# Mutating a minibinder against a Pseudonocardia VOC domain-containing protein

The target is a VOC domain-containing protein from Pseudonocardia, or possibly one domain of it: MGTATSGSGGTDRIIPVLTVSDIDDAAGFYARLAFDVVDRYDGYLILGKGDLELHLSEWDGHDPTRNAGTTYLRVPDAQTVYDDLREQLERDGCLYPVPASGLTPELTAGLRARVEAGVPTVRLHEIEDKPWGLREFAVIDPSGNAIHVGHPVVG

The starting binder has 94 residues and three helices: MSEEERKEKFQELHQELIEEMKELFEEMQEFMSEPEGKDDEEKKKELAKKFQRIQEKFYKLIELASDGEQKKKVQEVGQIVSQMGILLERILLM

This is the structural model for those sequences.
């Protein structure tokens, strides 16, 4: 029953490895993007979503504000992913919306206050049609990794 | 505004954006490379203000774009602006 991946599994692949502060918290975050745990090791997690693979590496002393981890997730329908993700984040009390116009002093102060208070915080950028031909949003995990999620729009 | 004037304004604004984005990106990278940068709230505000001006100019560039070559340039600039916005957020939270 493994025929679904045969066409994509026959060539070179590149797999993102993201650094995270806590592997269990990160597993919970990426589950909201439909990534499931495939293999687990001490301080290391392998996640899967269909043919996609993503690795998480736990680093003691990780500083989310210095994390440059980023990746792009191409999906068939970014709007549906965005709507579902927003609802989940709101229910979990960790949603921090960021408008397309960017951060304001109030939003920045609010982010810092939540982080200082130890409140789980996930920044979710508003979805929109970008001038580069994608309908796309960004979401930043609690470890500072930026995940861009988008799909092409017909011009 | 005449078509010739609009095209000249597009070219001028595009060049300004390229130069300002290059300068700001270099400043952001410099800021992130310094251990004491996280404590410099005045510099963080300065960087945010410069990015806001770039965003404003970018939206004006979108308004001026009329042909396919100009729209392609808008697409290229937009990708850079998007990346710079994420980098700025990381800086503000340092």
């Amino acid at each position: 029953m493994g025929t679904a991946t045969s066409g994509s599994g026959g060539t070179d692949r590149i797999i993102p490895v993201l650094t995270v502060s806590d592997i269990d918290d990160a597993a919970g975050f990426y589950a909201r993007l439909a990534f499931d745990v495939v293999d687990r090791y001490d301080g290391y997690l392998i996640l899967g979503k269909g043919d996609l693979e993503l690795h998480l590496s736990e680093w003691d002393g990780h500083d989310p504000t210095r994390n440059a981890g980023t990746t792009y997730l191409r999906v068939p329908d970014a709007q549906t992913v965005y709507d579902d993700l927003r609802e989940q984040l709101e229910r979990d009390g960790c949603l921090y919306p960021v408008p397309a116009s960017g951060l304001t002093p109030e939003l920045t102060a609010g982010l810092r206050a939540r982080v200082e208070a130890g409140v789980p915080t996930v920044r979710l950028h508003e979805i929109e049609d970008k001038p580069w031909g994608l309908r796309e949003f960004a979401v930043i995990d609690p470890s500072g990794n930026a995940i861009h999620v988008g799909h092409p729009v017909v011009g | 505004m005449s078509e010739e004037e609009r095209k000249e304004k597009f070219q001028e604004l595009h060049q300004e954006l390229i130069e300002e984005m290059k300068e700001l990106f270099e400043e952001m990278q410099e800021f992130m490379s310094e251990p004491e940068g996280k404590d410099d709230e005045e510099k963080k505000k300065e960087l945010a203000k410069k990015f806001q001006r770039i965003q404003e100019k970018f939206y004006k560039l979108i308004e001026l774009a009329s042909d396919g070559e100009q729209k392609k340039k808008v697409q290229e600039v937009g990708q850079i602006v998007s990346q710079m916005g994420i980098l700025l957020e990381r800086i503000l939270l340092m």

The target site centres on strands carrying Tyr72, Arg123, His125, Ile140 and His148. Around them lie a loop from Pro64 to Ala68, another bearing Pro131 and Trp132, and a loop and helix presenting Leu103, Leu111 and Arg112. The binder meets this surface mainly through helix 3.

All structures and effects on binding here are computed, not measured. Each step mutates the template, meaning the best design so far, and is compared with it.

## Step 1: Lys44 to Arg, Arg90 to Lys

Q: Binder Lys44, in helix 2, sits near the like charge of target Arg112. Binder Arg90, in helix 3, hydrogen-bonds to the target backbone at Asn67 and Gly69 and touches Ala68. What if lysine and arginine trade places?

A: Predicted binding is about the same, and the template stays. The variant cannot be placed reliably on the target, so its contacts offer no explanation.

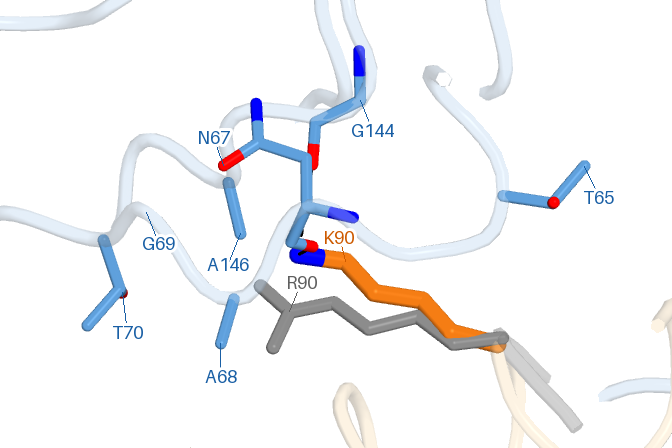
Arg90 to Lys, with the old side chain gray, the new one orange, and target residues including Asn67, Ala68 and Gly69 blue. Here and below, any dashes link polar atoms that lie close in one sampled model; the discussion ignores those that don't recur across predictions.

## Step 2: Ile86 to Val, Leu92 to Met

Q: In helix 3, Ile86 grazes the target strands around Ile140, while Leu92 rests on target Leu103 and makes a backbone hydrogen bond to target Arg112. How do valine and methionine fare?

A: They leave predicted binding essentially unchanged and are not kept. Val86 settles against target Ile140 and His148, but Met92 only brushes target Arg112. New contacts with target Arg66 and Trp132 may be offset by losses, including binder Glu41's salt bridge to target Arg112.

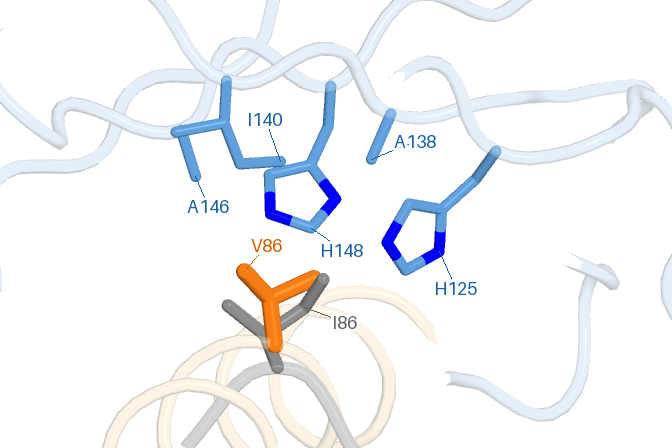
Ile86 to Val, beside target His125, Ile140 and His148.

## Step 3: Glu63 to Pro, Leu92 to Lys

Q: Glu63, in helix 2, has no lasting target contact. What happens if it becomes proline while Leu92, against target Leu103 and Arg112, becomes lysine?

A: The pair is predicted to strengthen binding and enters the template. Lys92 keeps the backbone bond to target Arg112 but leaves Leu103, and Pro63 stays out of contact. Elsewhere, binder Met32, Val74 and Ser82 gain contacts with target Arg66, Trp132 and Glu136 respectively, while some other packing is lost. The binder may sit a little differently, but neither mutation can be credited alone.

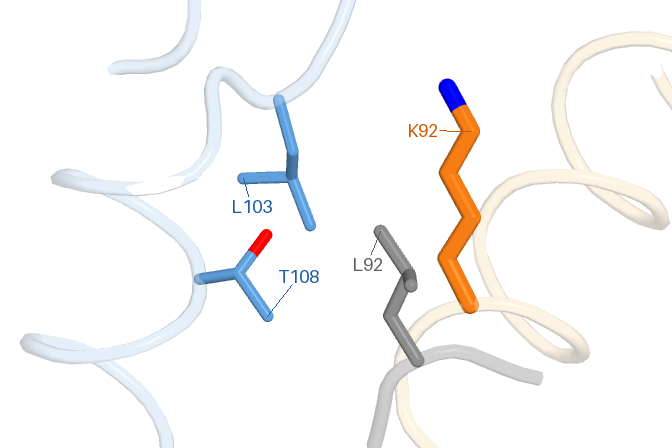
Leu92 to Lys, near target Leu103 and Thr108.

## Step 4: Ser33 to Gly, Tyr59 to Asp

Q: Ser33, in helix 1, skims target Arg66, and Tyr59, in helix 2, leans on target Pro131. What do glycine and aspartate do here?

A: Predicted binding holds steady, so the template is retained. Gly33 still skims the target, while Asp59 loses contact, suggesting that the tyrosine's packing is dispensable.

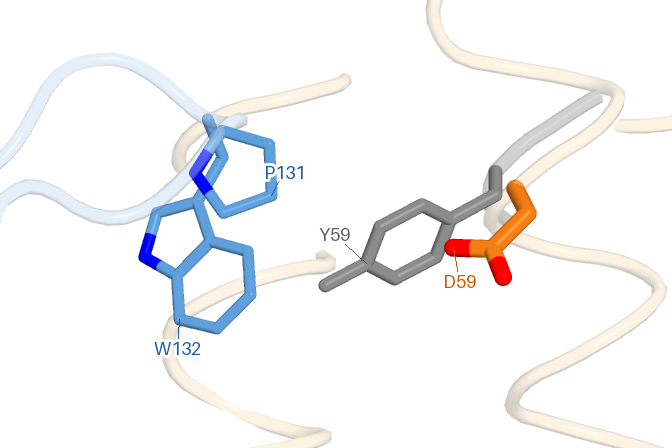
Tyr59 to Asp, with target Pro131 and Trp132.

## Step 5: Phe58 to Arg, Tyr59 to Trp

Q: In helix 2, Phe58 lies against target Trp132 and Tyr59 against target Pro131. What if they become arginine and tryptophan?

A: Predicted binding is far weaker, and both are discarded. No trustworthy arrangement of the complex emerges. A charge replacing a nonpolar ring, or a bulkier ring beside it, could disturb the fit to this loop.

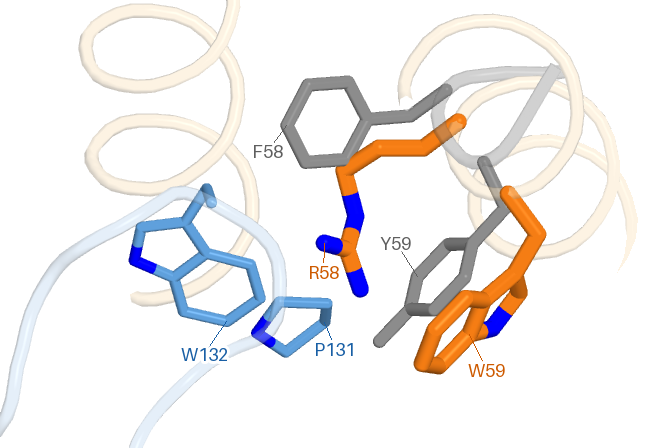
Phe58 to Arg and Tyr59 to Trp, with target Pro131 and Trp132.

## Step 6: Gln75 to Phe, Arg90 to Ile

Q: In helix 3, Gln75 touches target Leu134, and Arg90 hydrogen-bonds to the target backbone at Asn67, Gly69 and Gly144. How do nonpolar phenylalanine and isoleucine compare?

A: They are predicted to weaken binding and are dropped. The modelled placement is too uncertain to show new contacts. Isoleucine's side chain cannot hydrogen-bond, a plausible cost, though Phe75 may also contribute.

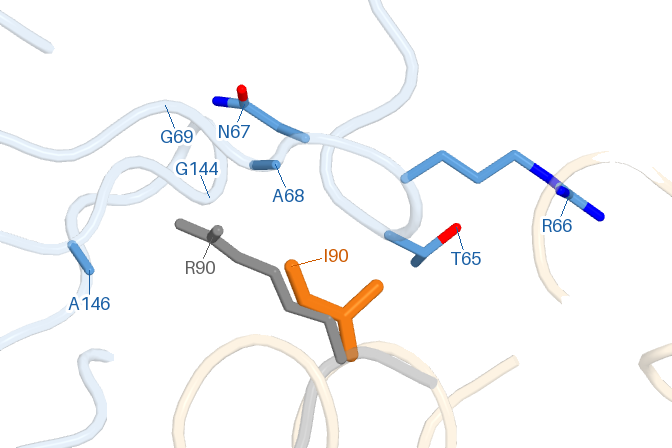
Arg90 to Ile, near target Asn67, Gly69 and Gly144.

## Step 7: Gln79 to Leu, Arg90 to Gln

Q: Gln79, in helix 3, lies against target Tyr72 and Leu134. What if it becomes leucine while Arg90, bonded to the target backbone around Asn67 and Gly144, becomes glutamine?

A: Predicted binding is much stronger, and this becomes the template. Leu79 keeps the same neighbours. Gln90 hydrogen-bonds to target Arg123 and to the backbone of target Pro64, Asn67 and Gly144. Binder Glu34 and Pro35 also gain backbone bonds to target Arg66. A neutral amide both donates and accepts hydrogen bonds, which may suit a spot beside target Arg123 better than a positive charge does. This step alone cannot separate the mutations.

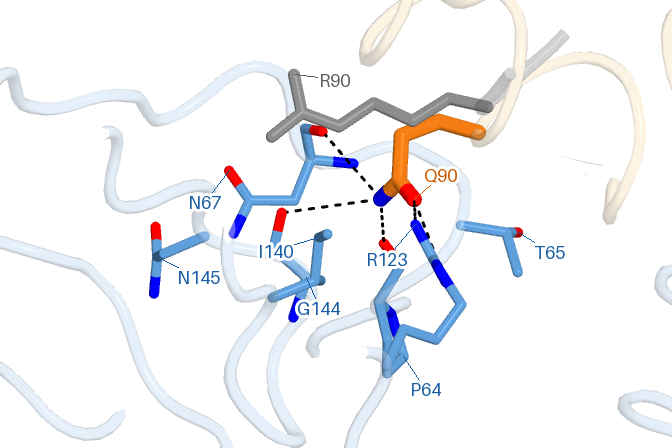
Arg90 to Gln, among target Pro64, Asn67, Arg123 and Gly144.

## Step 8: Leu93 to Phe

Q: Leu93, at the end of helix 3, nestles against target Leu103 and Leu111. What does phenylalanine change?

A: It is predicted to weaken binding, so leucine stays. The ring reaches target Thr65, Leu111, Arg112 and Val115, and a backbone bond to Arg112 forms, but target Leu103 is left behind. Shape probably matters more here than reach.

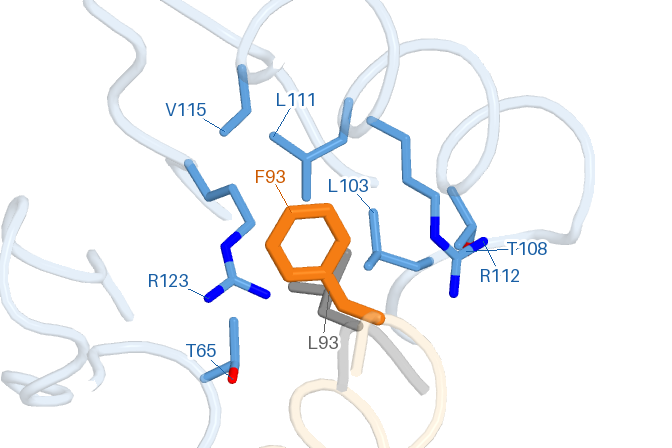
Leu93 to Phe, among target Leu103, Leu111, Arg112 and Val115.

## Step 9: Lys49 to Glu, Gln83 to Ser

Q: Lys49, in helix 2, has no regular target partner, while Gln83, in helix 3, touches target His148. What follows from glutamate and serine?

A: There is little change in predicted binding, and neither is adopted. Glu49 remains free of the target, and Ser83 only grazes target Thr70, Tyr72 and His148. Gln83's packing seems to add little.

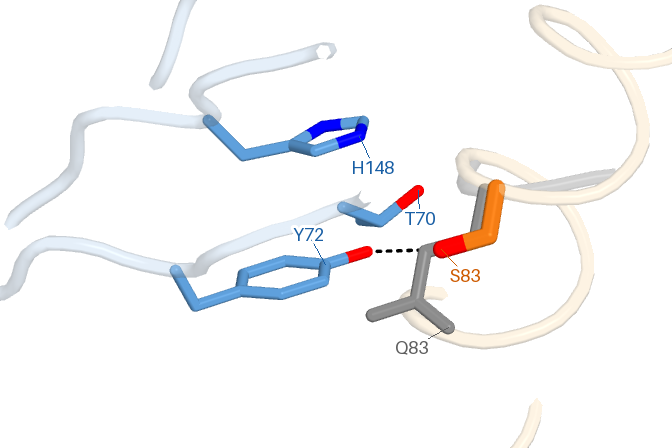
Gln83 to Ser, near target Thr70, Tyr72 and His148.

## Step 10: Tyr59 to Trp, Gln75 to Val, Met94 to Ser

Q: Binder Tyr59 touches target Pro131. Binder Gln75 contacts target Leu134 and Trp132, bonding to the latter's backbone, and the binder's terminal Met94 meets target Thr65 and Arg112. What about tryptophan, valine and serine, respectively?

A: Weaker binding is predicted, and the template stands. Trp59 loses contact, Val75 keeps only its packing against target Trp132, and Ser94 only its backbone bond to target Arg112. Any of these losses might be responsible.

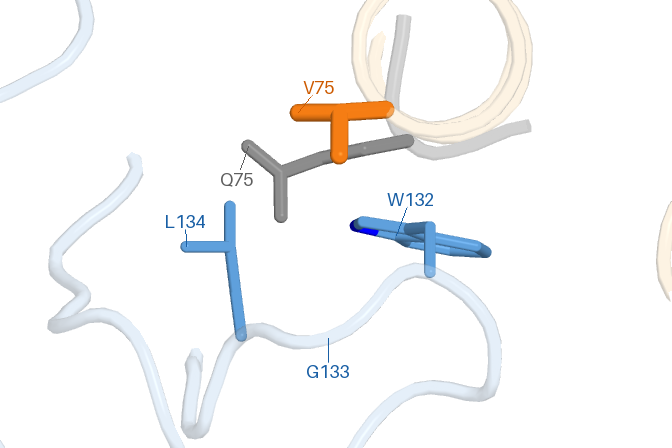
Gln75 to Val, beside target Trp132, Gly133 and Leu134.

## Step 11: Phe58 to Leu, Ser82 to Tyr, Ile86 to Val

Q: Binder Phe58 touches target Trp132. In helix 3, Ser82 hydrogen-bonds to target Glu136, and Ile86 covers target Ala138, Ile140 and Ala146. How do leucine, tyrosine and valine perform?

A: Together they are predicted to strengthen binding, and all are carried forward. Tyr82 spreads across target His125, Lys130, Trp132, Glu136, Phe137, Ala138 and His148, hydrogen-bonding to His125 and the Ala138 backbone. Leu58 retains target Trp132, and Val86 retains target Ile140. The tyrosine plausibly fills space that serine leaves empty, although its effect is not isolated.

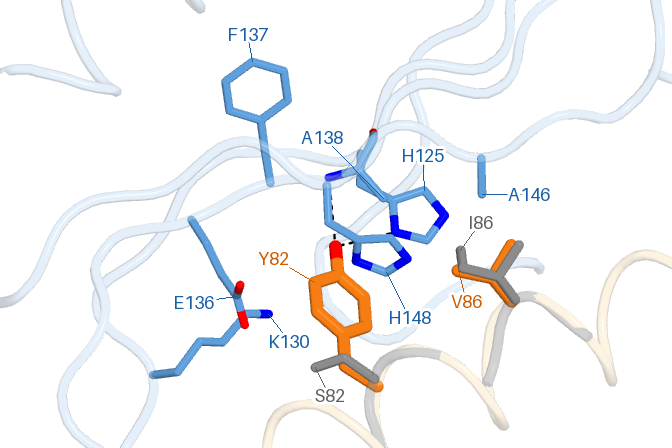
Ser82 to Tyr and Ile86 to Val, with target His125, Glu136, Ala138 and His148.

## Step 12: Glu34 to Asp, Glu89 to Asp, Gln90 to Lys

Q: Glu34, in a binder loop, makes a backbone bond to target Arg66. In helix 3, Glu89 forms a salt bridge with target Arg123 and bonds to target His125 and Leu103, while Gln90 bonds to target Arg123 and nearby backbone. What if both glutamates shorten to aspartate and Gln90 becomes lysine?

A: Predicted binding weakens, so none is kept. Asp34 preserves its bond, but Asp89 loses target Arg123 and His125, and Lys90 loses target Arg123 and Pro64. The likely cost is the broken polar network around that arginine.

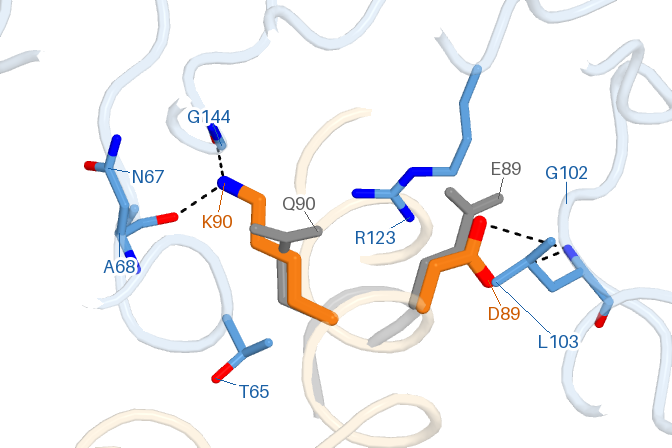
Glu89 to Asp and Gln90 to Lys, near target Asn67, Leu103, Arg123 and Gly144.

## Step 13: Gln29 to Leu

Q: Gln29, in helix 1, makes no persistent target contact. What does leucine do there?

A: Predicted binding is stronger, and Leu29 joins the template. It merely brushes target Ala68. Binder Gln83 gains packing against target His148, while hydrogen bonds to target Trp132 and Tyr72 disappear. These contacts do not clearly explain the gain.

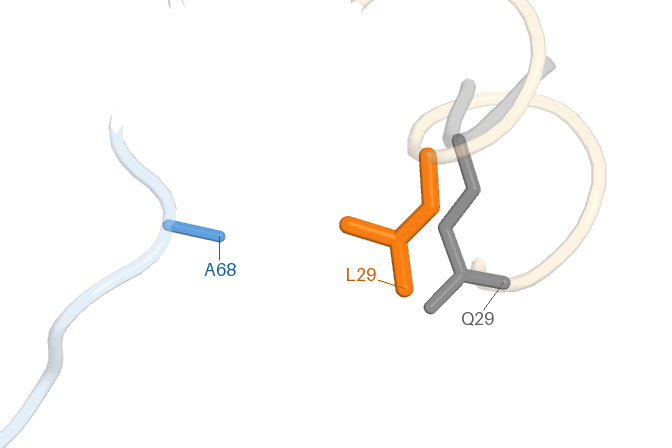
Gln29 to Leu, near target Ala68.

## Step 14: Ser33 to Ala, Gln75 to Met

Q: Binder Ser33 skims target Arg66, and binder Gln75 now touches target Leu134 and bonds to the backbone of target Gly133. What comes of alanine and methionine?

A: Binding is predicted to stay level, and the template is unchanged. Ala33 keeps its light contact, and Met75 lies along target Gly133 and Leu134, perhaps making up for the lost hydrogen bond.

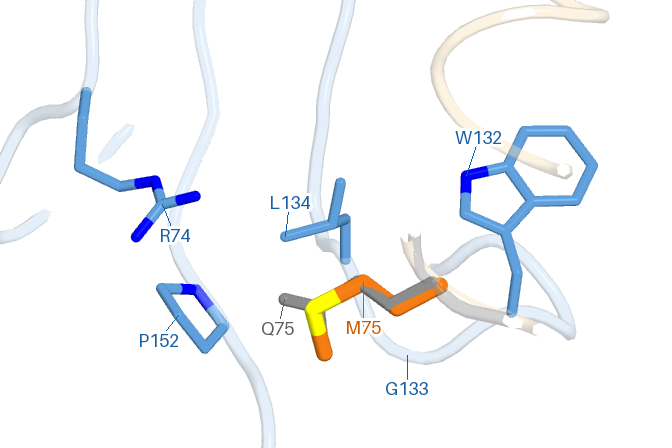
Gln75 to Met, beside target Trp132, Gly133 and Leu134.

## Step 15: Ser33 to Ala, Gln52 to Ala

Q: What if alanine replaces both binder Ser33, at the fringe of target Arg66, and Gln52, a helix 2 residue without a stable target contact?

A: Predicted binding is much as before, and neither is retained. Contacts at both positions stay the same, so these side chains probably matter little to the interface.

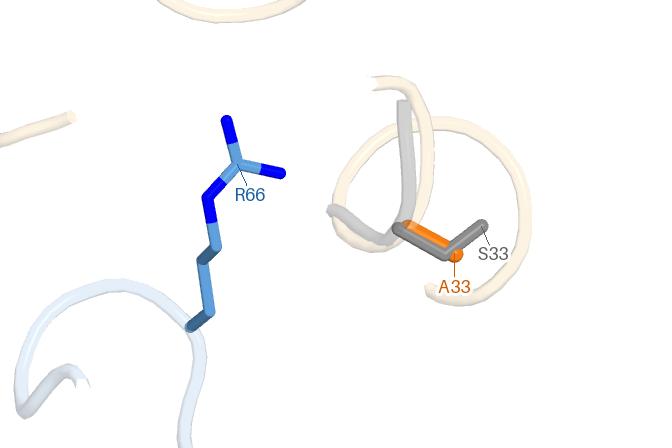
Ser33 to Ala, near target Arg66.

## Step 16: Glu19 to Lys, Leu79 to Gln

Q: Glu19, in helix 1, has no consistent target partner, while binder Leu79 rests on target Tyr72 and Leu134. What happens with lysine at 19 and a return to glutamine at 79?

A: The pair makes no clear difference to predicted binding, so the template remains. Lys19 stays out of contact. Gln79 keeps leucine's neighbours and hydrogen-bonds to target Tyr72 and Arg74, while binder Gln83 loses its packing on target His148. This reversal suggests that Gln90 mattered more in step 7, although the template has changed since.

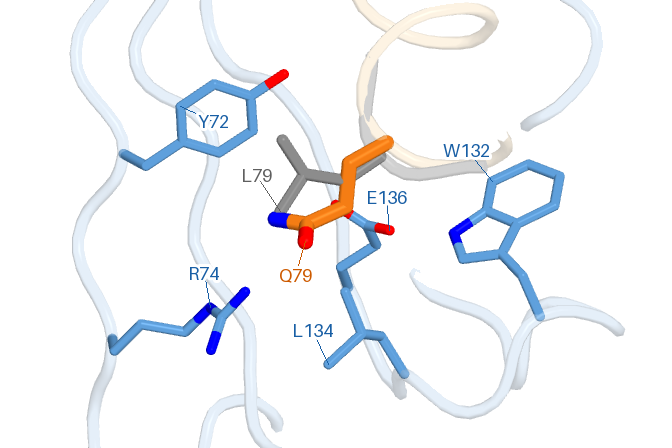
Leu79 to Gln, among target Tyr72, Arg74 and Leu134.

## The final design

The best design is the template from step 13: MSEEERKEKFQELHQELIEEMKELFEEMLEFMSEPEGKDDEEKKKELAKKFQRIQEKLYKLIPLASDGEQKKKVQEVGLIVYQMGVLLEQIKLM

It carries Gln29 to Leu, Phe58 to Leu, Glu63 to Pro, Gln79 to Leu, Ser82 to Tyr, Ile86 to Val, Arg90 to Gln and Leu92 to Lys. Its predicted binding is far stronger than the starting binder's, and its interface is modelled with confidence.

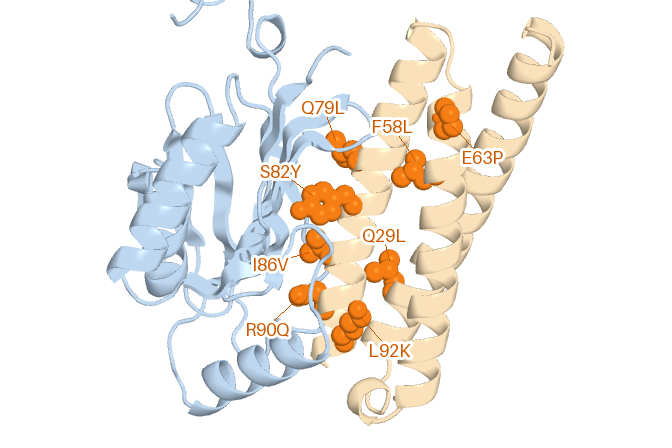
The final complex, with the target pale blue, the binder pale orange, and side chains that differ from the start as orange spheres.

## What this target wants from a binder

The predictions favor an interface carried by helix 3. Against the target strands, they favor tyrosine at binder position 82, offering a broad ring and a hydroxyl, alongside a compact nonpolar residue at 86. Around target Arg123, they favor glutamate's reach at binder position 89 and a neutral amide at 90. Leucine is preferred at 93, against target Leu103 and Leu111, and at 29, for unclear reasons.

Near target Trp132 and Leu134, the favored binders have a nonpolar residue at 58, flexible glutamine or methionine at 75, and leucine or glutamine at 79. Binder positions 33 and 83 tolerate the small side chains tried.

The clearest mutation to avoid is phenylalanine at 93. Arginine at 58, tryptophan at 59, phenylalanine or valine at 75, aspartate at 89, isoleucine or lysine in place of Gln90, and serine at 94 also warrant caution, though each accompanies weaker predicted binding only in combination with other mutations.